# Antibody Fv substitutions against a BetR domain protein

The target is a BetR domain protein from Negativicutes.

Target sequence: MFNKHKFKASIIAAGMNMEDVANFLGLNTSTLYRKINGSSDFTRIEIKKIQDLLNLDMCKIGEIFFT

Starting Fv, numbered sequentially along each chain: VH: QVQLQQSGPRLVRPSQTLSLTCAISGDSVSNSRASSSWIRQSPSRGLEWLGRTYYSKKWLNDYAVSVKSRITVNPDTSRNQFTLQLNSVTPEDTALYYCARVVYISKDREEHYWGQGTLVTVSS VL: QSALTQPASVSGSPGQSITISCTGTSSDIGYSDEVSWYQQHPDKAPKVLLYDVSKRASGVSSRFSGSKSGNTASLTISGLQAEDQADYHCSSLNDDHELVFGGGTKLTVL

Predicted starting complex, target first:
Amino acid sequence: MFNKHKFKASIIAAGMNMEDVANFLGLNTSTLYRKINGSSDFTRIEIKKIQDLLNLDMCKIGEIFFT
Amino acid sequence: QVQLQQSGPRLVRPSQTLSLTCAISGDSVSNSRASSSWIRQSPSRGLEWLGRTYYSKKWLNDYAVSVKSRITVNPDTSRNQFTLQLNSVTPEDTALYYCARVVYISKDREEHYWGQGTLVTVSS
Amino acid sequence: QSALTQPASVSGSPGQSITISCTGTSSDIGYSDEVSWYQQHPDKAPKVLLYDVSKRASGVSSRFSGSKSGNTASLTISGLQAEDQADYHCSSLNDDHELVFGGGTKLTVL
Repeated sequence: MFNKHKFKASIIAAGMNMEDVANFLGLNTSTLYRKINGSSDFTRIEIKKIQDLLNLDMCKIGEIFFT
Repeated sequence: QVQLQQSGPRLVRPSQTLSLTCAISGDSVSNSRASSSWIRQSPSRGLEWLGRTYYSKKWLNDYAVSVKSRITVNPDTSRNQFTLQLNSVTPEDTALYYCARVVYISKDREEHYWGQGTLVTVSS
Repeated sequence: QSALTQPASVSGSPGQSITISCTGTSSDIGYSDEVSWYQQHPDKAPKVLLYDVSKRASGVSSRFSGSKSGNTASLTISGLQAEDQADYHCSSLNDDHELVFGGGTKLTVL
């Protein structure tokens, strides 16, 4: 289960915005919004890229993507 | 007004490196709201995406699995262009090669640009 | 073999509507948010008609519309015109972030 609020908080803490994240993932911005709002799911490769971009440990990954 | 102009050789020998260039006018190759790709087309395989380069905090690449071991797509900010290098070519790499670019104008709007195409033959 | 399956050809008469399908696996298209359609006239580069399943590119007529249900995306052309005679391609950004294409469809306007 995806936690939108913790995800957004991690992005803000890294000094980024949603467009920065979409660009890093190689996605259209609209695609990222659909994933954040639950209309589609994050893929395994996208979660790994997010982990690298935001320097997240496995505890934080669990809190954002697997609760 | 964004335009893409391709250049590069039309004939390449087997085992050599295919190199193509796509010059951009009307936008910067380093525009962080844009992505630059190479796509090829052949009668037997149709359209094939080869890879892309884009800038987001750093330069990034995504490559098709089928060519990942042989391909490099590089930006050149000083000449405002991006290149394709495909190593160890065979006759199966004979195709019409296109560069393409997507520029994201807003959350819900993007613009697409294609180069004119370069027919590359791989033959002895 | 193309990752996405399109009919090899489709035909229609002026004024009619036609639909071109684009089908693949769940990984290649079913879960994709980024499905695009391209029109290609002879000796020309492809031109993007639709992106993100159903959004029309700038300057593209509202006669072109798109949808996706399950593992199949569809391009519909209404009010068919002679100038619509061309090859049509689909693409999808798949789960591995590769852009995969259909084999193409030749549309003939009779």

All structures and outcomes here come from computational prediction, and none has been measured in an experiment.

## Heavy Lys57 to Phe

In the starting design, our first reference, heavy Lys57 in CDR-H2 rests against target Met16. The Phe mutant is predicted to bind more avidly than the reference.

The ring keeps Met16 and also reaches target Asp20 and Leu53, probably covering this largely nonpolar patch better than a charged lysine. Although heavy Tyr104 loses its hydrogen bond to target Asn28, this candidate becomes the reference.

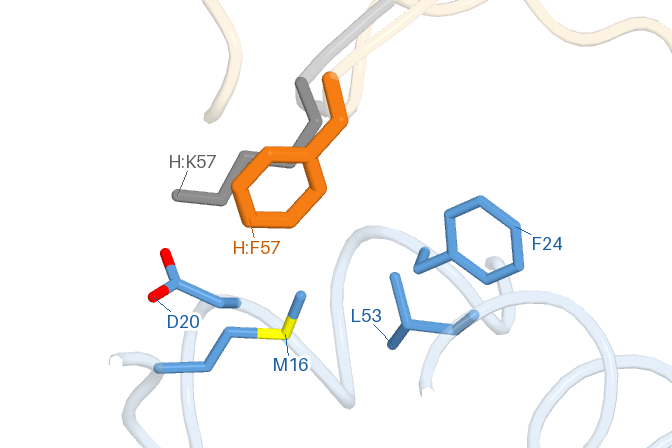
Heavy Lys57 to Phe, with the old side chain in gray, the new one in orange, and target Met16, Asp20, Phe24 and Leu53 in blue. The close-ups each come from a single predicted structure, whose polar contacts are dashed; the description keeps to bonds found in a majority of the models.

## Light Ser32 to Tyr

Light Ser32 in CDR-L1 makes no lasting contact with the target. With Tyr in place, the binder is expected to underperform the reference by a wide margin. No reliable complex emerges, so contacts cannot explain the loss, though there may be too little room for a ring.

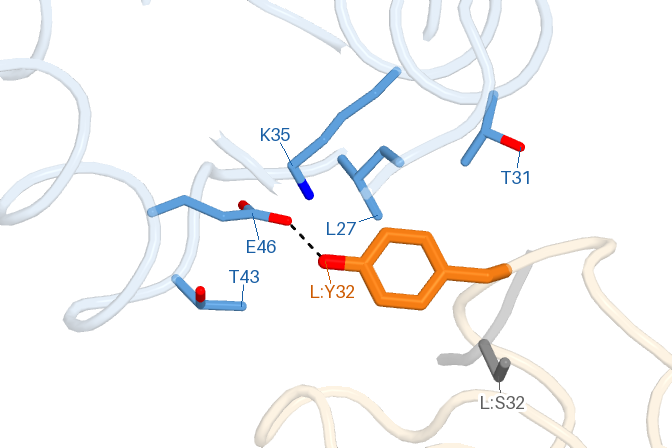
Light Ser32 to Tyr, with target Leu27, Thr31, Lys35, Thr43 and Glu46.

## Light Glu34 to Asp

Light Glu34 in CDR-L1 hydrogen bonds to target Thr31 and the backbone of target Asn28. With Asp, the binder likely ranks below the reference. Its placement is uncertain, but since Asp keeps the charge and is one carbon shorter, lost reach is a plausible cause.

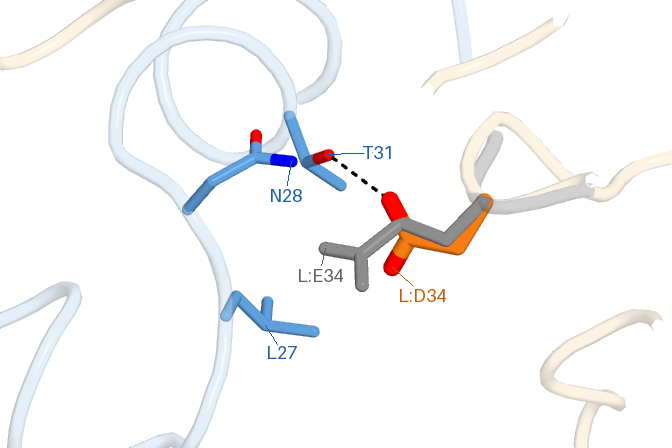
Light Glu34 to Asp, with target Leu27, Asn28 and Thr31.

## Heavy Tyr54 to Gln

Heavy Tyr54 in CDR-H2 lies against target Phe24 and Gly26 and hydrogen bonds to the Phe24 backbone. The Gln mutant is predicted to bind far less avidly than the reference. Its binding mode is unresolved. Gln can form hydrogen bonds, but presumably cannot replace the ring's broad, rigid surface.

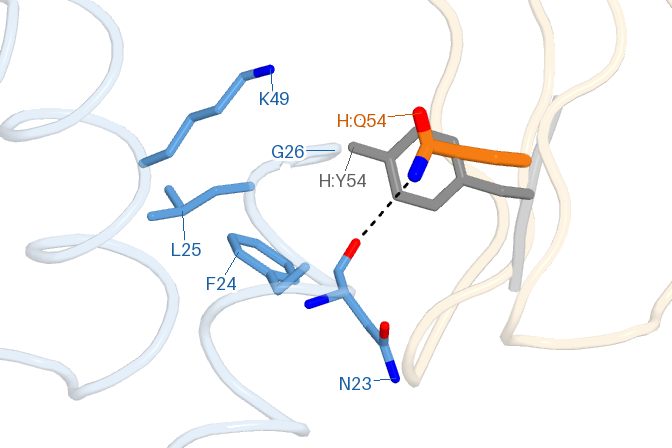
Heavy Tyr54 to Gln, with target Asn23, Phe24, Leu25, Gly26 and Lys49.

## Heavy Ser56 to Leu

Heavy Ser56 in CDR-H2 nestles against target Asn23 and Phe24, both helical, and hydrogen bonds to the Phe24 backbone. With Leu in place, the modelled binder falls far short of the reference. Its contacts cannot be trusted, but Leu lacks the hydroxyl and may crowd the helix.

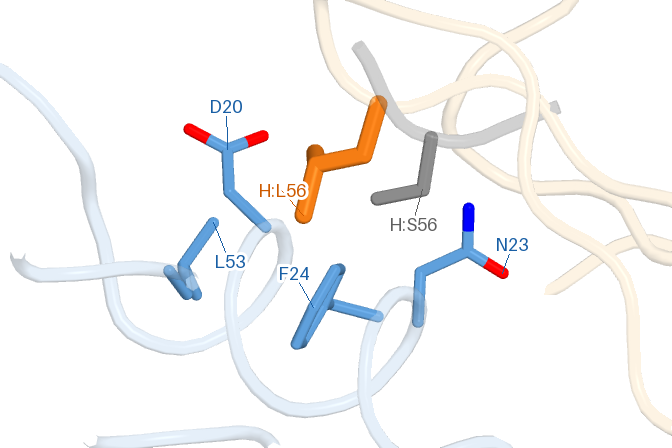
Heavy Ser56 to Leu, with target Asp20, Asn23, Phe24 and Leu53.

## Heavy Ser56 to Arg and heavy Asp108 to Asn

Heavy Ser56 bonds to the backbone of target Phe24, while heavy Asp108 in CDR-H3 only grazes target Ser30. With Arg and Asn respectively, the binder likely ranks far below the reference. The prediction settles on no clear arrangement. Arginine's bulk is a reasonable suspect, but neither substitution is tested alone.

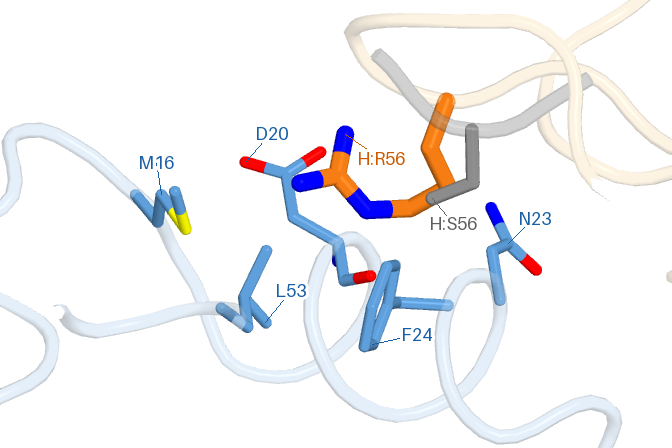
Heavy Ser56 to Arg, with target Met16, Asp20, Asn23, Phe24 and Leu53.

## Light Tyr31 to Asp and light Leu99 to Phe

Neither light Tyr31 in CDR-L1 nor light Leu99 in CDR-L3 touches the target consistently. The mutant carrying Asp and Phe is predicted to bind more avidly than the reference.

The new residues make no stable target contact either. Elsewhere, heavy Arg52 no longer sits close to the like-charged target Lys49, and light Asp96 eases off target Ile45. Reduced repulsion could contribute, but the gain cannot be assigned to either substitution. Both carry forward into the new reference.

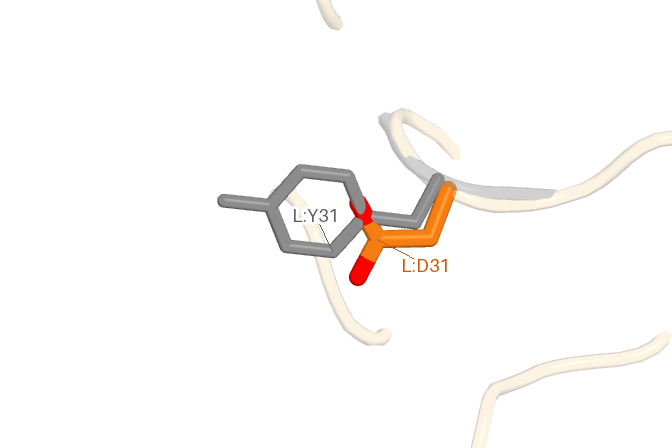
Light Tyr31 to Asp, with no target residue near enough to be drawn.

## Heavy Ser56 to Ile

Heavy Ser56 still sits against target Asn23 and Phe24, bonded to the latter's backbone. With Ile in place, the binder is expected to underperform the reference severely. No dependable structure results. Like Leu, Ile probably adds nonpolar bulk where a small polar group fits.

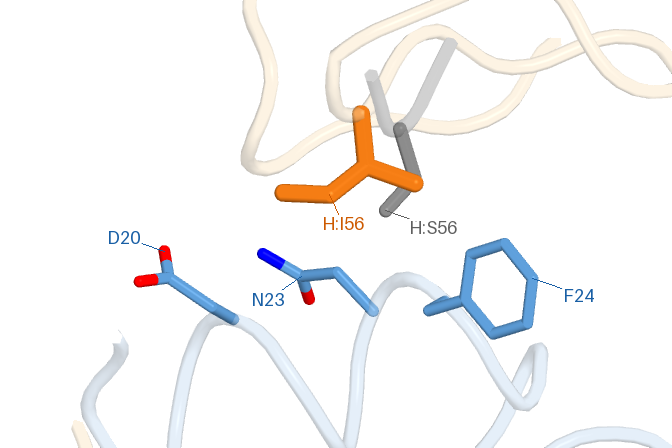
Heavy Ser56 to Ile, with target Asp20, Asn23 and Phe24.

## Heavy Tyr54 to Val

Heavy Tyr54 covers target Phe24 and Gly26 and bonds to the Phe24 backbone. With Val, the binder likely ranks far below the reference.

Val touches only target Asn23. Heavy Ser56 shifts its hydrogen bond from the backbone of target Phe24 to that of Asp20, and heavy Phe57 loses target Leu53. Light His97 gains a hydrogen bond to target Lys49, but heavy Arg52 again approaches that lysine. The tyrosine appears to position its loop as well as supply contacts.

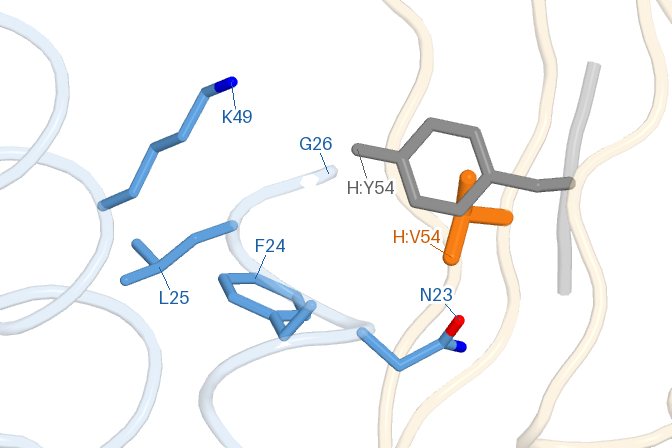
Heavy Tyr54 to Val, with target Asn23, Phe24, Leu25, Gly26 and Lys49.

## Heavy Lys58 to Phe

Heavy Lys58 in CDR-H2 leans on target Phe24. The Phe mutant is predicted to bind less avidly than the reference. The new ring only brushes target Phe24. That alone need not explain the drop, and the position may simply prefer a flexible, polar side chain.

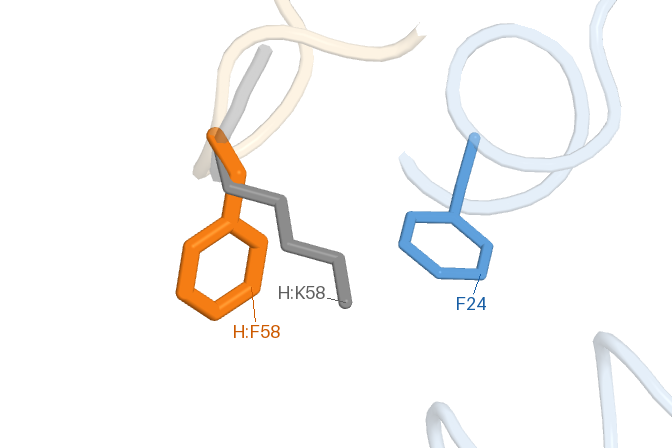
Heavy Lys58 to Phe, with target Phe24.

## Heavy Ser56 to Arg and light Asp33 to Phe

Heavy Ser56 contacts target Asn23 and Phe24. Light Asp33 in CDR-L1 touches target Thr31, forms a salt bridge with target Arg34 and hydrogen bonds to target Ser40. With Arg and Phe in place, the modelled binder greatly underperforms the reference.

The complex is too uncertain to interpret. Phe cannot form the salt bridge and Arg may not fit, but the other Arg56 candidate also fares very poorly, so the cost of losing light Asp33 is unknown.

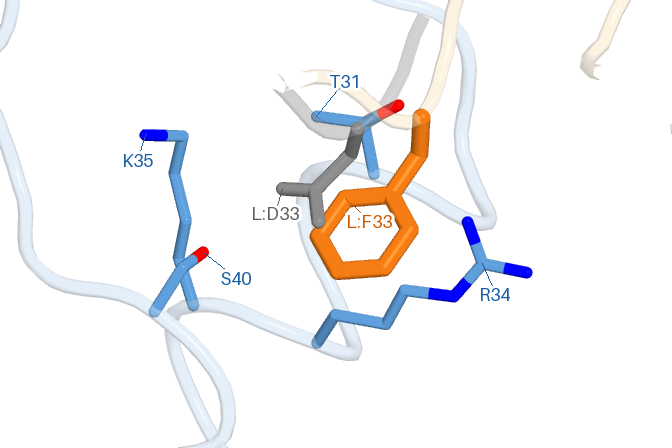
Light Asp33 to Phe, with target Thr31, Arg34, Lys35 and Ser40.

## Heavy Lys58 to Gln

Heavy Lys58 rests on target Phe24. With Gln, the binder likely ranks alongside the reference. Gln holds no regular target contact, suggesting that both the lysine's charge and its packing are dispensable, and that the Phe penalty comes from the ring itself. Lys stays.

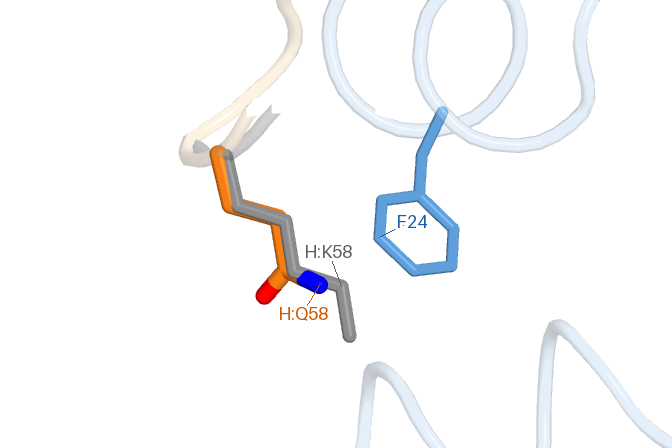
Heavy Lys58 to Gln, with target Phe24.

## Light Asp96 to Glu

Light Asp96 in CDR-L3 just skims target Ile45. The Glu mutant is expected to bind about as well as the reference. The contact remains marginal, probably because a longer acid offers little to a nonpolar side chain. Asp stays.

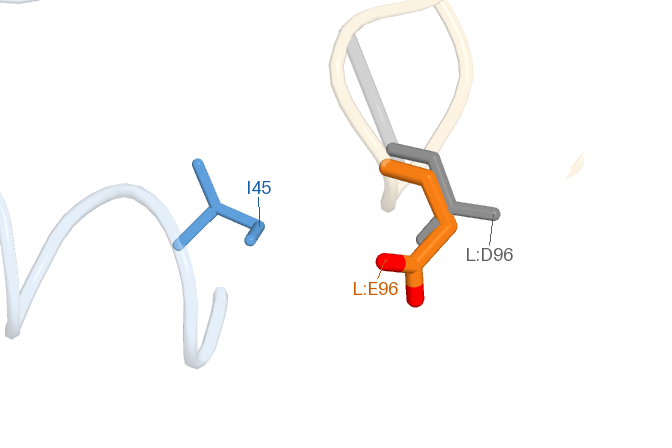
Light Asp96 to Glu, with target Ile45.

## Heavy Tyr104 to Gln

Heavy Tyr104 in CDR-H3 lies against Asn28 in a target loop. With Gln in place, the binder is predicted to outperform the reference by a large margin.

Gln touches the same residue, so the contacts do not explain the gain. A slimmer polar side chain may fit better among the hydrogen bonds surrounding target Asn28. This candidate becomes the reference.

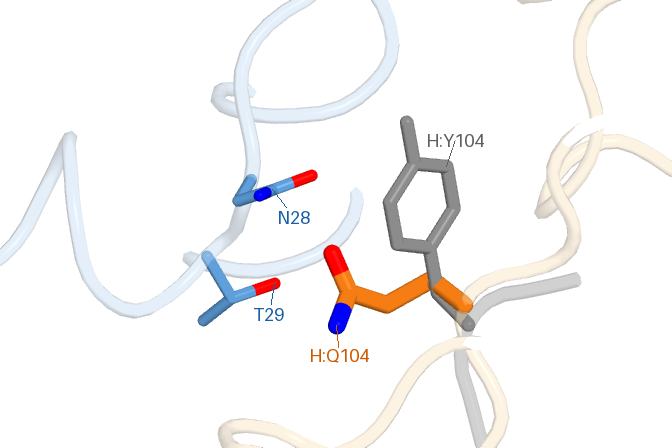
Heavy Tyr104 to Gln, with target Asn28 and Thr29.

## Heavy Arg33 to Ser and heavy Ile105 to Tyr

Heavy Arg33 in CDR-H1 contacts target Glu19, while heavy Ile105 in CDR-H3 has no consistent target partner. With Ser and Tyr respectively, the binder likely ranks level with the reference.

Ser grazes target Glu19 and Asn23, Tyr finds no lasting contact, and heavy Lys107 leaves target Thr29 and Tyr33. Either those contacts matter little or opposing effects cancel. Neither substitution is kept.

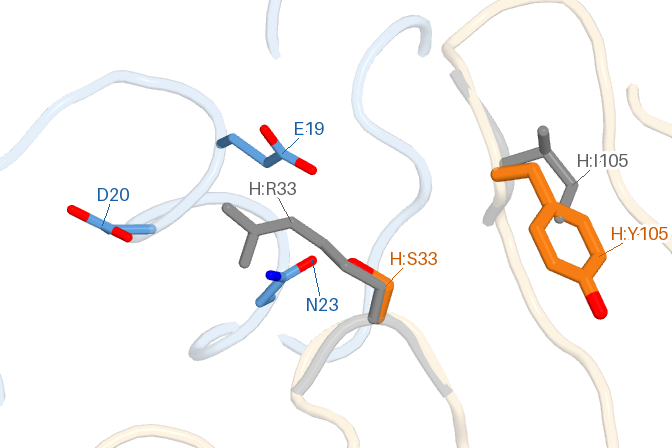
Heavy Arg33 to Ser and heavy Ile105 to Tyr, with target Glu19, Asp20 and Asn23.

## Heavy Phe57 to Tyr

Heavy Phe57 covers target Met16, Asp20 and Leu53. The Tyr mutant is predicted to bind much as the reference does. It keeps those contacts and adds a hydrogen bond to target Asp20, which may only repay the cost of displacing water. Phe stays.

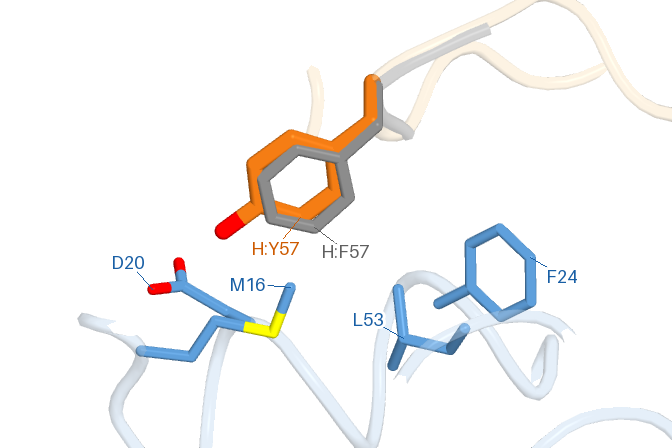
Heavy Phe57 to Tyr, with target Met16, Asp20, Phe24 and Leu53.

## What the predictions favor

The best candidate combines heavy Lys57 to Phe, heavy Tyr104 to Gln, light Tyr31 to Asp and light Leu99 to Phe. It is predicted to rank far above the start, with a confidently modelled interface.

Final Fv: VH: QVQLQQSGPRLVRPSQTLSLTCAISGDSVSNSRASSSWIRQSPSRGLEWLGRTYYSFKWLNDYAVSVKSRITVNPDTSRNQFTLQLNSVTPEDTALYYCARVVQISKDREEHYWGQGTLVTVSS VL: QSALTQPASVSGSPGQSITISCTGTSSDIGDSDEVSWYQQHPDKAPKVLLYDVSKRASGVSSRFSGSKSGNTASLTISGLQAEDQADYHCSSLNDDHEFVFGGGTKLTVL

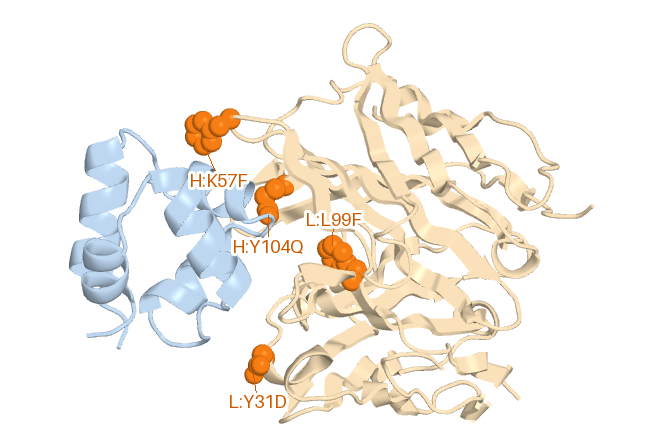
The final complex, with the target in pale blue, the binder in pale orange and side chains that differ from the start as orange spheres.

Around target Phe24, the predictions favor Tyr at heavy 54 and a small Ser at heavy 56, both bonding to the target backbone, plus an aromatic ring at heavy 57 over target Met16 and Leu53. Around target Asn28, they favor Gln over Tyr at heavy 104 and the longer acid, Glu, at light 34. Light Asp31 and Phe99 are favored as a pair, apparently indirectly. The salt bridge from light Asp33 to target Arg34 seems worth keeping, though it is never tested alone.

Avoid bulky residues at heavy 56, loss of the ring at heavy 54, Tyr at light 32 and Phe at heavy 58. Polar exchanges at the fringe, such as Gln at heavy 58 or Glu at light 96, are tolerated but bring no predicted gain.